Fitting a minibinder to a SMODS and SLOG-associating 2TM effector

How can one small protein satisfy a surface that is greasy in some places and polar in others? The target, a SMODS and SLOG-associating 2TM effector domain-containing protein from Enterobacterales, offers aromatic and aliphatic side chains to cover, alongside charges and loop backbone that need partners once water is displaced.

Target sequence: MSGQPTRNEIYFRIWYSYWLEVMTETFNRRLDNSIHALLLTLGALVSVTHQPGWVFGIIIAALSACQVAWQYGKQGEAARQQARRYVKLIGQMHSLSPQEILDHLDVIEEFDSTAQSSLFNSARNRTFISLNMRHREKLTLWEKFISSIAGGIPR

Starting 65-residue minibinder: GETLDERKKRHRKSQFKRFPRVIKAAENGEPEDEEEEAAEDAELAALNAEEMKENGFVIILVAAL

Modelled complex:
């Protein structure tokens, strides 16, 4: 690979990846918990006091299918483990040479999660804050909404 | 074709190259390339729109209930 990245470039890459995994974990975990809570609540209502006919059945089936299709729980756990790997690297990186950091990073990046694209700007802003930079990306309303689920909009 | 996940990974990797330039320009007090910034915003907006079509329904449904 031509051109070696500087230490500061490597720090930016590590912090950005870290924040993206943290926000991805929170987003997927909260969505997974919400779907489970809804399924339990709807199931209890059907079973105990209400005879809603086919409407509740369709809603329950749709939520169950979404849970199988998107597997938010698994994605959240994978992102949690990845965030832990990045935290360890962040704690060590000041005592490592740039090449040593890149060697660790190459291994860790193989396990990177597929994150919601709506989190990319929030993760960049968190990274800029972590590195004491003033640059901020502007967030759309949708990005603000998703970021609120994923741990909050960075200040 | 390329899946949404592959597009997101490609965009994420492109940001690794872009971030060093953004940092260097900010440290030097240089203005950011407006054409590049607009292209990146458009690409991200396209990714967000496609992602919203894929799972935005689920997210909105859960929030409404």
């Amino acid at each position: 690979m031509s051109g070696q990245p500087t230490r500061n470039e490597i720090y930016f890459r590590i912090w950005y990846s870290y924040w993206l995994e943290v926000m991805t974990e929170t987003f997927n975990r909260r969505l997974d918990n919400s779907i489970h809570a809804l399924l339990l609540t709807l199931g209890a209502l059907v079973s105990v006091t209400h005879q809603p006919g086919w409407v509740f059945g369709i809603i329950i089936a749709a939520l169950s299918a979404c849970q199988v299709a998107w597997q938010y729980g698994k994605q959240g756990e994978a992102a949690r483990q990845q965030a832990r790997r990045y935290v360890k690297l962040i704690g060590q990186m000041h005592s490592l040479s740039p090449q040593e950091i890149l060697d660790h990073l190459d291994v860790i990046e193989e396990f990177d999660s597929t994150a919601q694209s709506s989190l990319f700007n929030s993760a960049r802003n968190r990274t800029f804050i972590s590195l004491n930079m003033r640059h901020r990306e502007k967030l759309t309303l949708w990005e603000k909404f998703i970021s609120s689920i994923a741990g909050g909009i960075p200040r | 074709g390329e899946t949404l996940d592959e597009r997101k990974k490609r965009h994420r990797k492109s940001q690794f190259k872009r971030f060093p330039r953004v940092i260097k320009a900010a440290e030097n007090g240089e203005p950011e390339d407006e054409e590049e910034e607009a292209a990146e915003d458009a690409e991200l907006a396209a990714l967000n729109a496609e992602e919203m079509k894929e799972n935005g329904f689920v997210i909105i449904l859960v929030a409404a209930l």

All structures and outcomes here come from a prediction model, and real binding may differ. Each trial mutates the binder and is compared with the parent sequence, the best design so far. Residues belong to the binder unless marked as the target's.

Trial 1. In what direction, if any, would Glu51 to Asp move binding?

Result: Predicted binding stays put, and so does the parent sequence. The shorter acid, in helix 2, keeps hydrogen bonds to target Ser117 but loses target Gln116 and Ser118. A new salt bridge from Glu40 to target Arg124 may compensate.

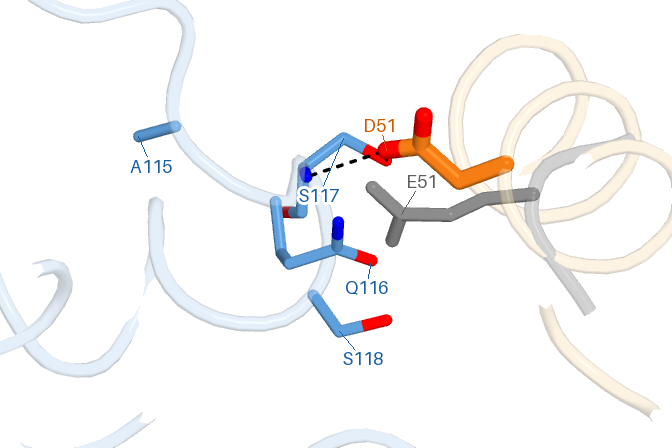
Glu51 to Asp, with the old side chain gray, the new one orange, and target residues Ala115 through Ser118 blue. In every panel, a dashed line is a polar contact in that particular model; the text counts only contacts that most of the models share.

Trial 2. What does Asn48 to Asp do to binding?

Result: It weakens predicted binding and is dropped. Asn48, in helix 2, hydrogen-bonds to target Ser117, Ser118 and Glu143. Asp still engages the serines but sets a negative charge beside the glutamate, so repulsion is the likely cost.

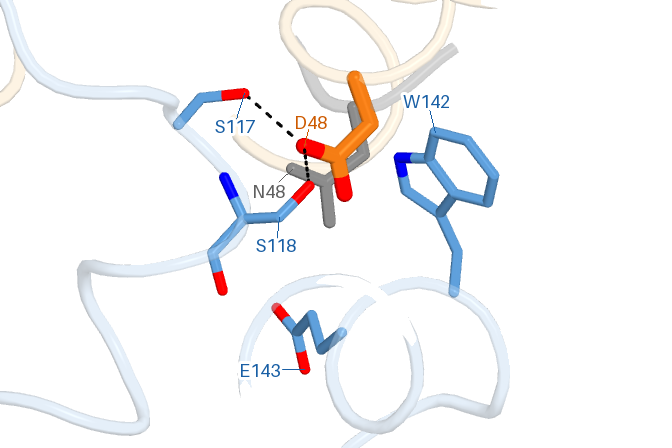
Asn48 to Asp beside target Ser117, Ser118, Trp142 and Glu143.

Trial 3. Up, down or flat: how does Pro20 to Ala affect binding?

Result: Up in the prediction, and Ala20 joins the parent sequence. Both residues rest against target Glu9, while Gln15 gains a hydrogen bond to target Arg124 and Phe19 picks up target Glu9 and Met133. Alanine restores the backbone NH that proline lacks, which may let helix 1 settle better.

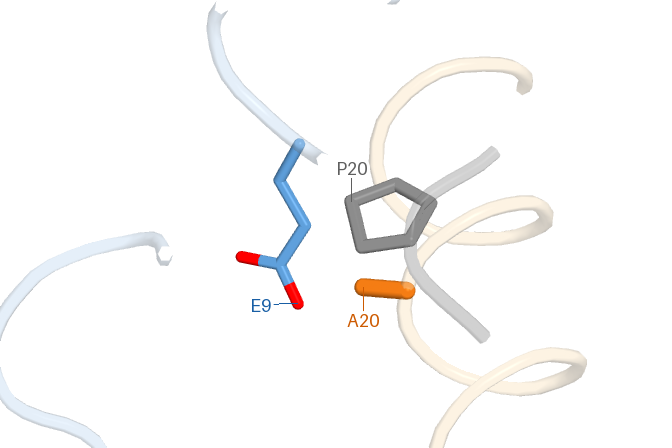
Pro20 to Ala beside target Glu9.

Trial 4. Which way, if any, would Lys9 to Ala, Ala39 to Glu, Leu44 to Pro and Glu54 to Lys move binding?

Result: Sharply downward in the model, which can no longer place the binder reliably; all are discarded. Of these residues, only Leu44 has firm contacts in the parent sequence, with target Ser117 and Phe120. Proline there could disrupt helix 2, though its effect is not isolated.

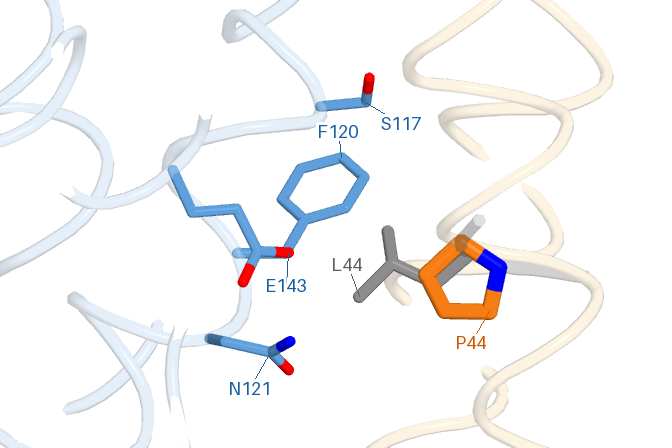
Leu44 to Pro near target Ser117, Phe120, Asn121 and Glu143.

Trial 5. What does Asn48 to His do to binding?

Result: It weakens modelled binding, so Asn stays. Histidine keeps hydrogen bonds to target Ser117 and Glu143 and adds packing, but gives up the bond to the target's Ser118 backbone. Arg12 also leaves target Tyr16. These losses may outweigh the gains in this background.

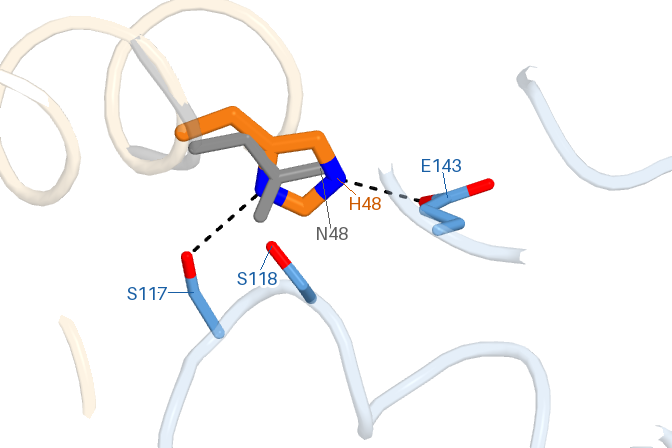
Asn48 to His beside target Ser117, Ser118 and Glu143.

Trial 6. Up, down or flat: how do Ile23 to Gln, Asn48 to His, Glu51 to Asp and Met52 to Ile affect binding?

Result: Up, by the prediction, and all four enter the parent sequence. Gln23 grazes target Asn8, His48 and Asp51 hydrogen-bond to target Ser117, and Ile52 takes over methionine's contact with target Trp142. Singly, His48 is unfavorable and Asp51 neutral, and the contacts do not explain why the combination helps.

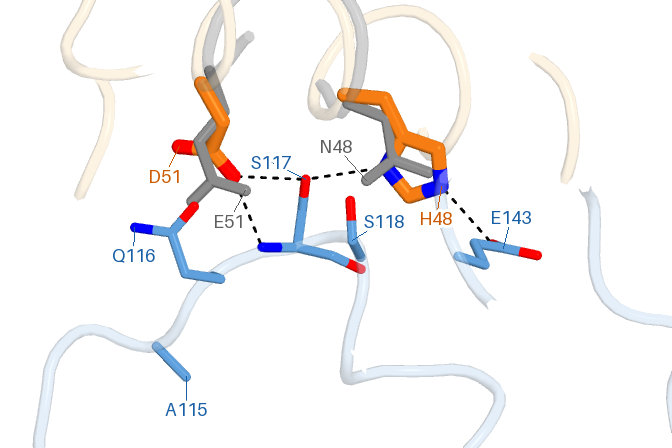
Asn48 to His and Glu51 to Asp near target Gln116, Ser117, Ser118 and Glu143.

Trial 7. In what direction, if any, would Gln15 to Ala, Phe16 to Asp, Phe19 to Met and Val62 to Phe move binding?

Result: Steeply downward in the prediction, and none is kept. Phe16 lies against target Phe12, Arg13 and Tyr16, whereas Asp meets only target Glu9. Ala15 loses the hydrogen bond to target Arg124. Met19 and Phe62 still make contact, so removing the Phe16 ring is a plausible, unproven cause.

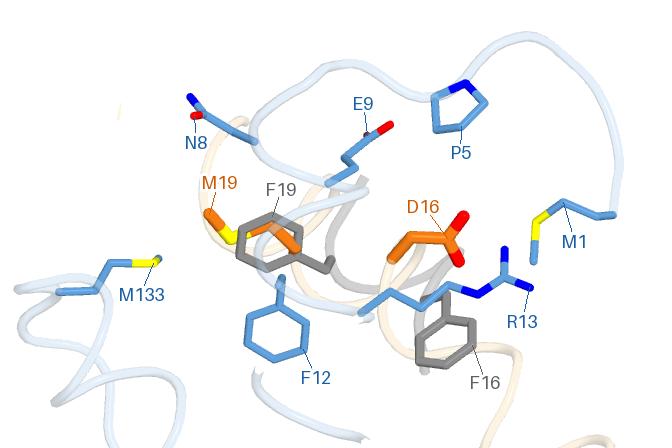
Phe19 to Met and Phe16 to Asp near target Glu9, Phe12, Arg13 and Met133.

Trial 8. What do Asp5 to Glu and His48 to Asn do to binding?

Result: Nothing notable; predicted binding holds steady and the parent sequence stands. Either acid at position 5 hydrogen-bonds to target Thr114. Asn48 trades histidine's packing for the bond to the target's Ser118 backbone, with no evident advantage in this pairing.

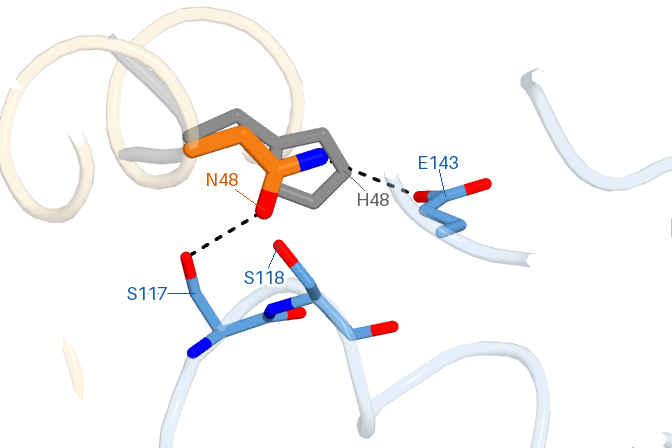
His48 to Asn beside target Ser117, Ser118 and Glu143.

Trial 9. Up, down or flat: how do Gln15 to Arg, Phe16 to Ile, Asn55 to Ser and Val62 to Leu affect binding?

Result: Far down in the model, and the set is rejected. The binder shifts, with Ile16 missing target Phe12, Ser55 leaving target Trp70, and Leu62 losing valine's hold on target Leu31, Ile35 and Leu38. New hydrogen bonds from Arg15 and Ser55 apparently cannot repay the lost hydrophobic packing.

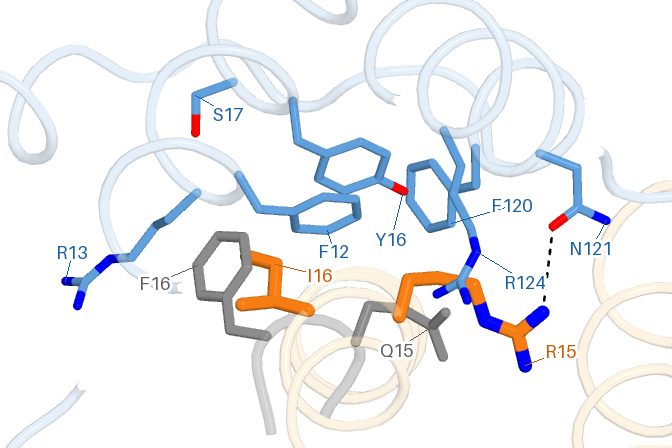
Phe16 to Ile and Gln15 to Arg near target Phe12, Tyr16, Asn121 and Arg124.

Trial 10. Which way, if any, would Gln15 to His move binding?

Result: Downward, as predicted by the model, so Gln stays. The ring touches target Tyr16, Phe120 and Arg124, and its hydrogen bond goes to the tyrosine instead of the arginine. Glutamine's link to the arginine seems worth more than the added packing.

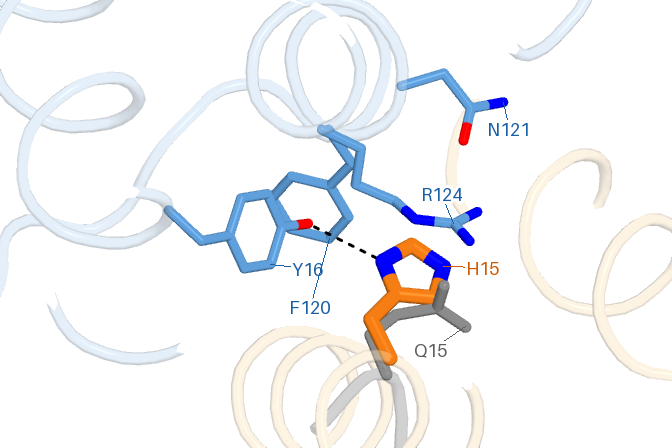
Gln15 to His among target Tyr16, Phe120, Asn121 and Arg124.

Trial 11. What do His48 to Asn, Glu54 to Pro, Val58 to Leu and Val62 to Leu do to binding?

Result: They weaken computed binding and are dropped. Asn48 bonds as before, Leu58 keeps valine's partners, and Leu62 exchanges target Leu38 for target Ser34. Position 54 only brushes target Trp70, but proline could strain helix 2. No single cause can be separated out.

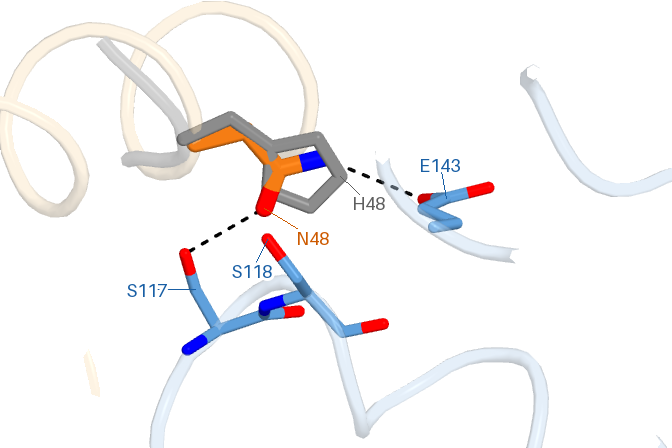
His48 to Asn with target Ser117, Ser118 and Glu143.

Trial 12. Up, down or flat: how do Lys8 to His, Asp51 to Thr, Asn55 to Thr and Ile59 to Trp affect binding?

Result: Far down in the prediction, with no dependable binding arrangement, so none is adopted. In the parent sequence, Lys8 and Asp51 bond to the target's backbone at Ala115 and Ser117, while Ile59 nestles against target Phe27, Phe145 and Ile146. Tryptophan may be too bulky there, and the loop bonds may suffer too.

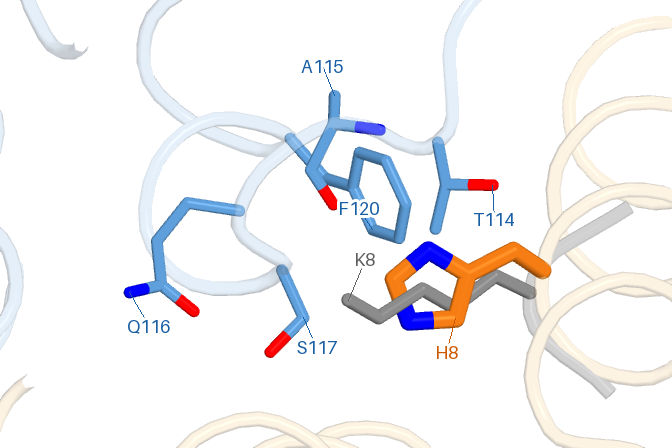
Lys8 to His near target Thr114, Ala115 and Phe120.

Trial 13. In what direction, if any, would Leu47 to Phe and Ile59 to Asn move binding?

Result: Strongly downward in the model, and both are discarded. Phe47 gains packing with target Ser117 and Phe120, but Asn59 abandons isoleucine's hydrophobic cluster and merely skims target Trp142. A polar amide probably suits that greasy patch poorly, although Phe16 also loses contacts.

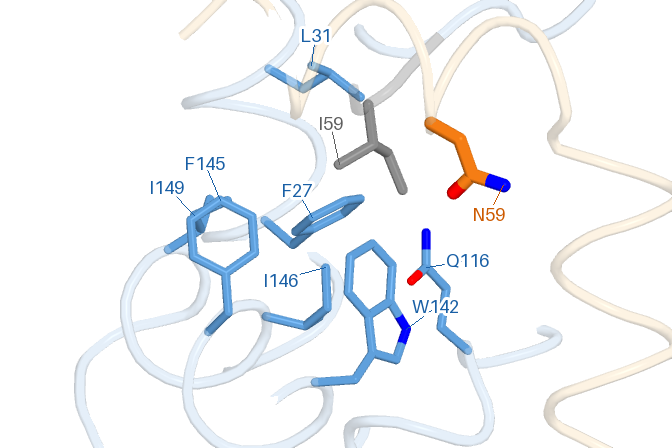
Ile59 to Asn near target Phe27, Trp142, Phe145 and Ile146.

Trial 14. What do Phe16 to Trp, Ala20 to His, Asp51 to Ser and Val62 to Tyr do to binding?

Result: They greatly weaken predicted binding and are rejected. The binder's placement becomes uncertain, leaving no new contacts to read. Phe16, Ala20 and Val62 already sit against the target, so enlarging them together may overcrowd the interface.

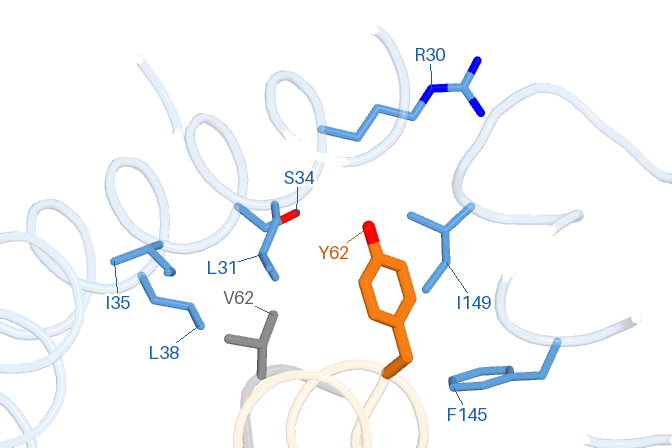
Val62 to Tyr, overlaid on the parent sequence's pose, near target Leu31, Ile35 and Leu38.

Trial 15. Up, down or flat: how do Asp5 to Pro and Asn55 to Gln affect binding?

Result: Up in the model, and both join the parent sequence. The longer Gln55 stays against target Trp70 and adds hydrogen bonds to target Tyr72 and Gln116. Pro5 loses a hydrogen bond to target Thr114 but still touches it, and proline is often tolerated near a helix's start. Either mutation could supply the gain.

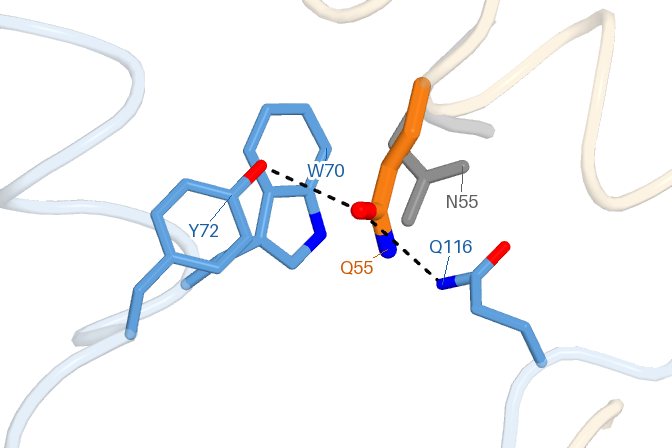
Asn55 to Gln beside target Trp70, Tyr72 and Gln116.

Trial 16. Which way, if any, would Phe16 to Glu move binding?

Result: Sharply downward in the prediction, so Phe stays. Glutamate forms a salt bridge with target Arg13 but forfeits the ring's packing, and Pro5 and Lys8 lose contacts too. This lone mutation suggests that a charge pair cannot replace the covering of target Phe12 and Tyr16.

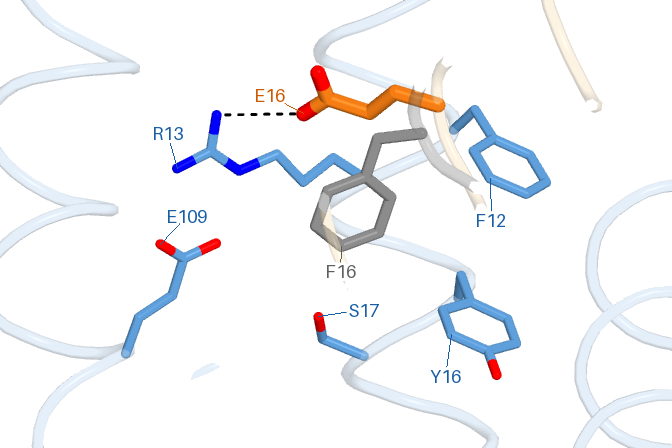
Phe16 to Glu near target Phe12, Arg13 and Tyr16.

The best design carries Pro5, Ala20, Gln23, His48, Asp51, Ile52 and Gln55, and is predicted to bind far better than the start.

Final sequence: GETLPERKKRHRKSQFKRFARVQKAAENGEPEDEEEEAAEDAELAALHAEDIKEQGFVIILVAAL

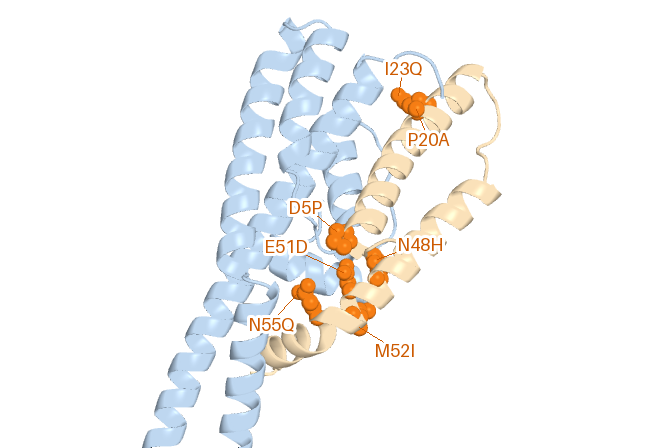
The final complex, with the target pale blue, the binder pale orange, and side chains that differ from the start as orange spheres.

On helix 1, the predictions favor phenylalanine at 16 against target Phe12 and Tyr16, with Phe19 alongside, glutamine at 15 to reach target Arg124, and alanine over proline at 20. On helix 2, they favor hydrogen-bonding side chains at 48, 51 and 55 around the target's Ser117 loop, then branched hydrophobic ones at 59 and 62, though the evidence for 55, 59 and 62 comes only from combined mutations.

They disfavor an acid at 16, or at 48 beside target Glu143. More tentatively, they argue against proline within helix 2, a polar residue at 59, and bulky rings at 59 or 62.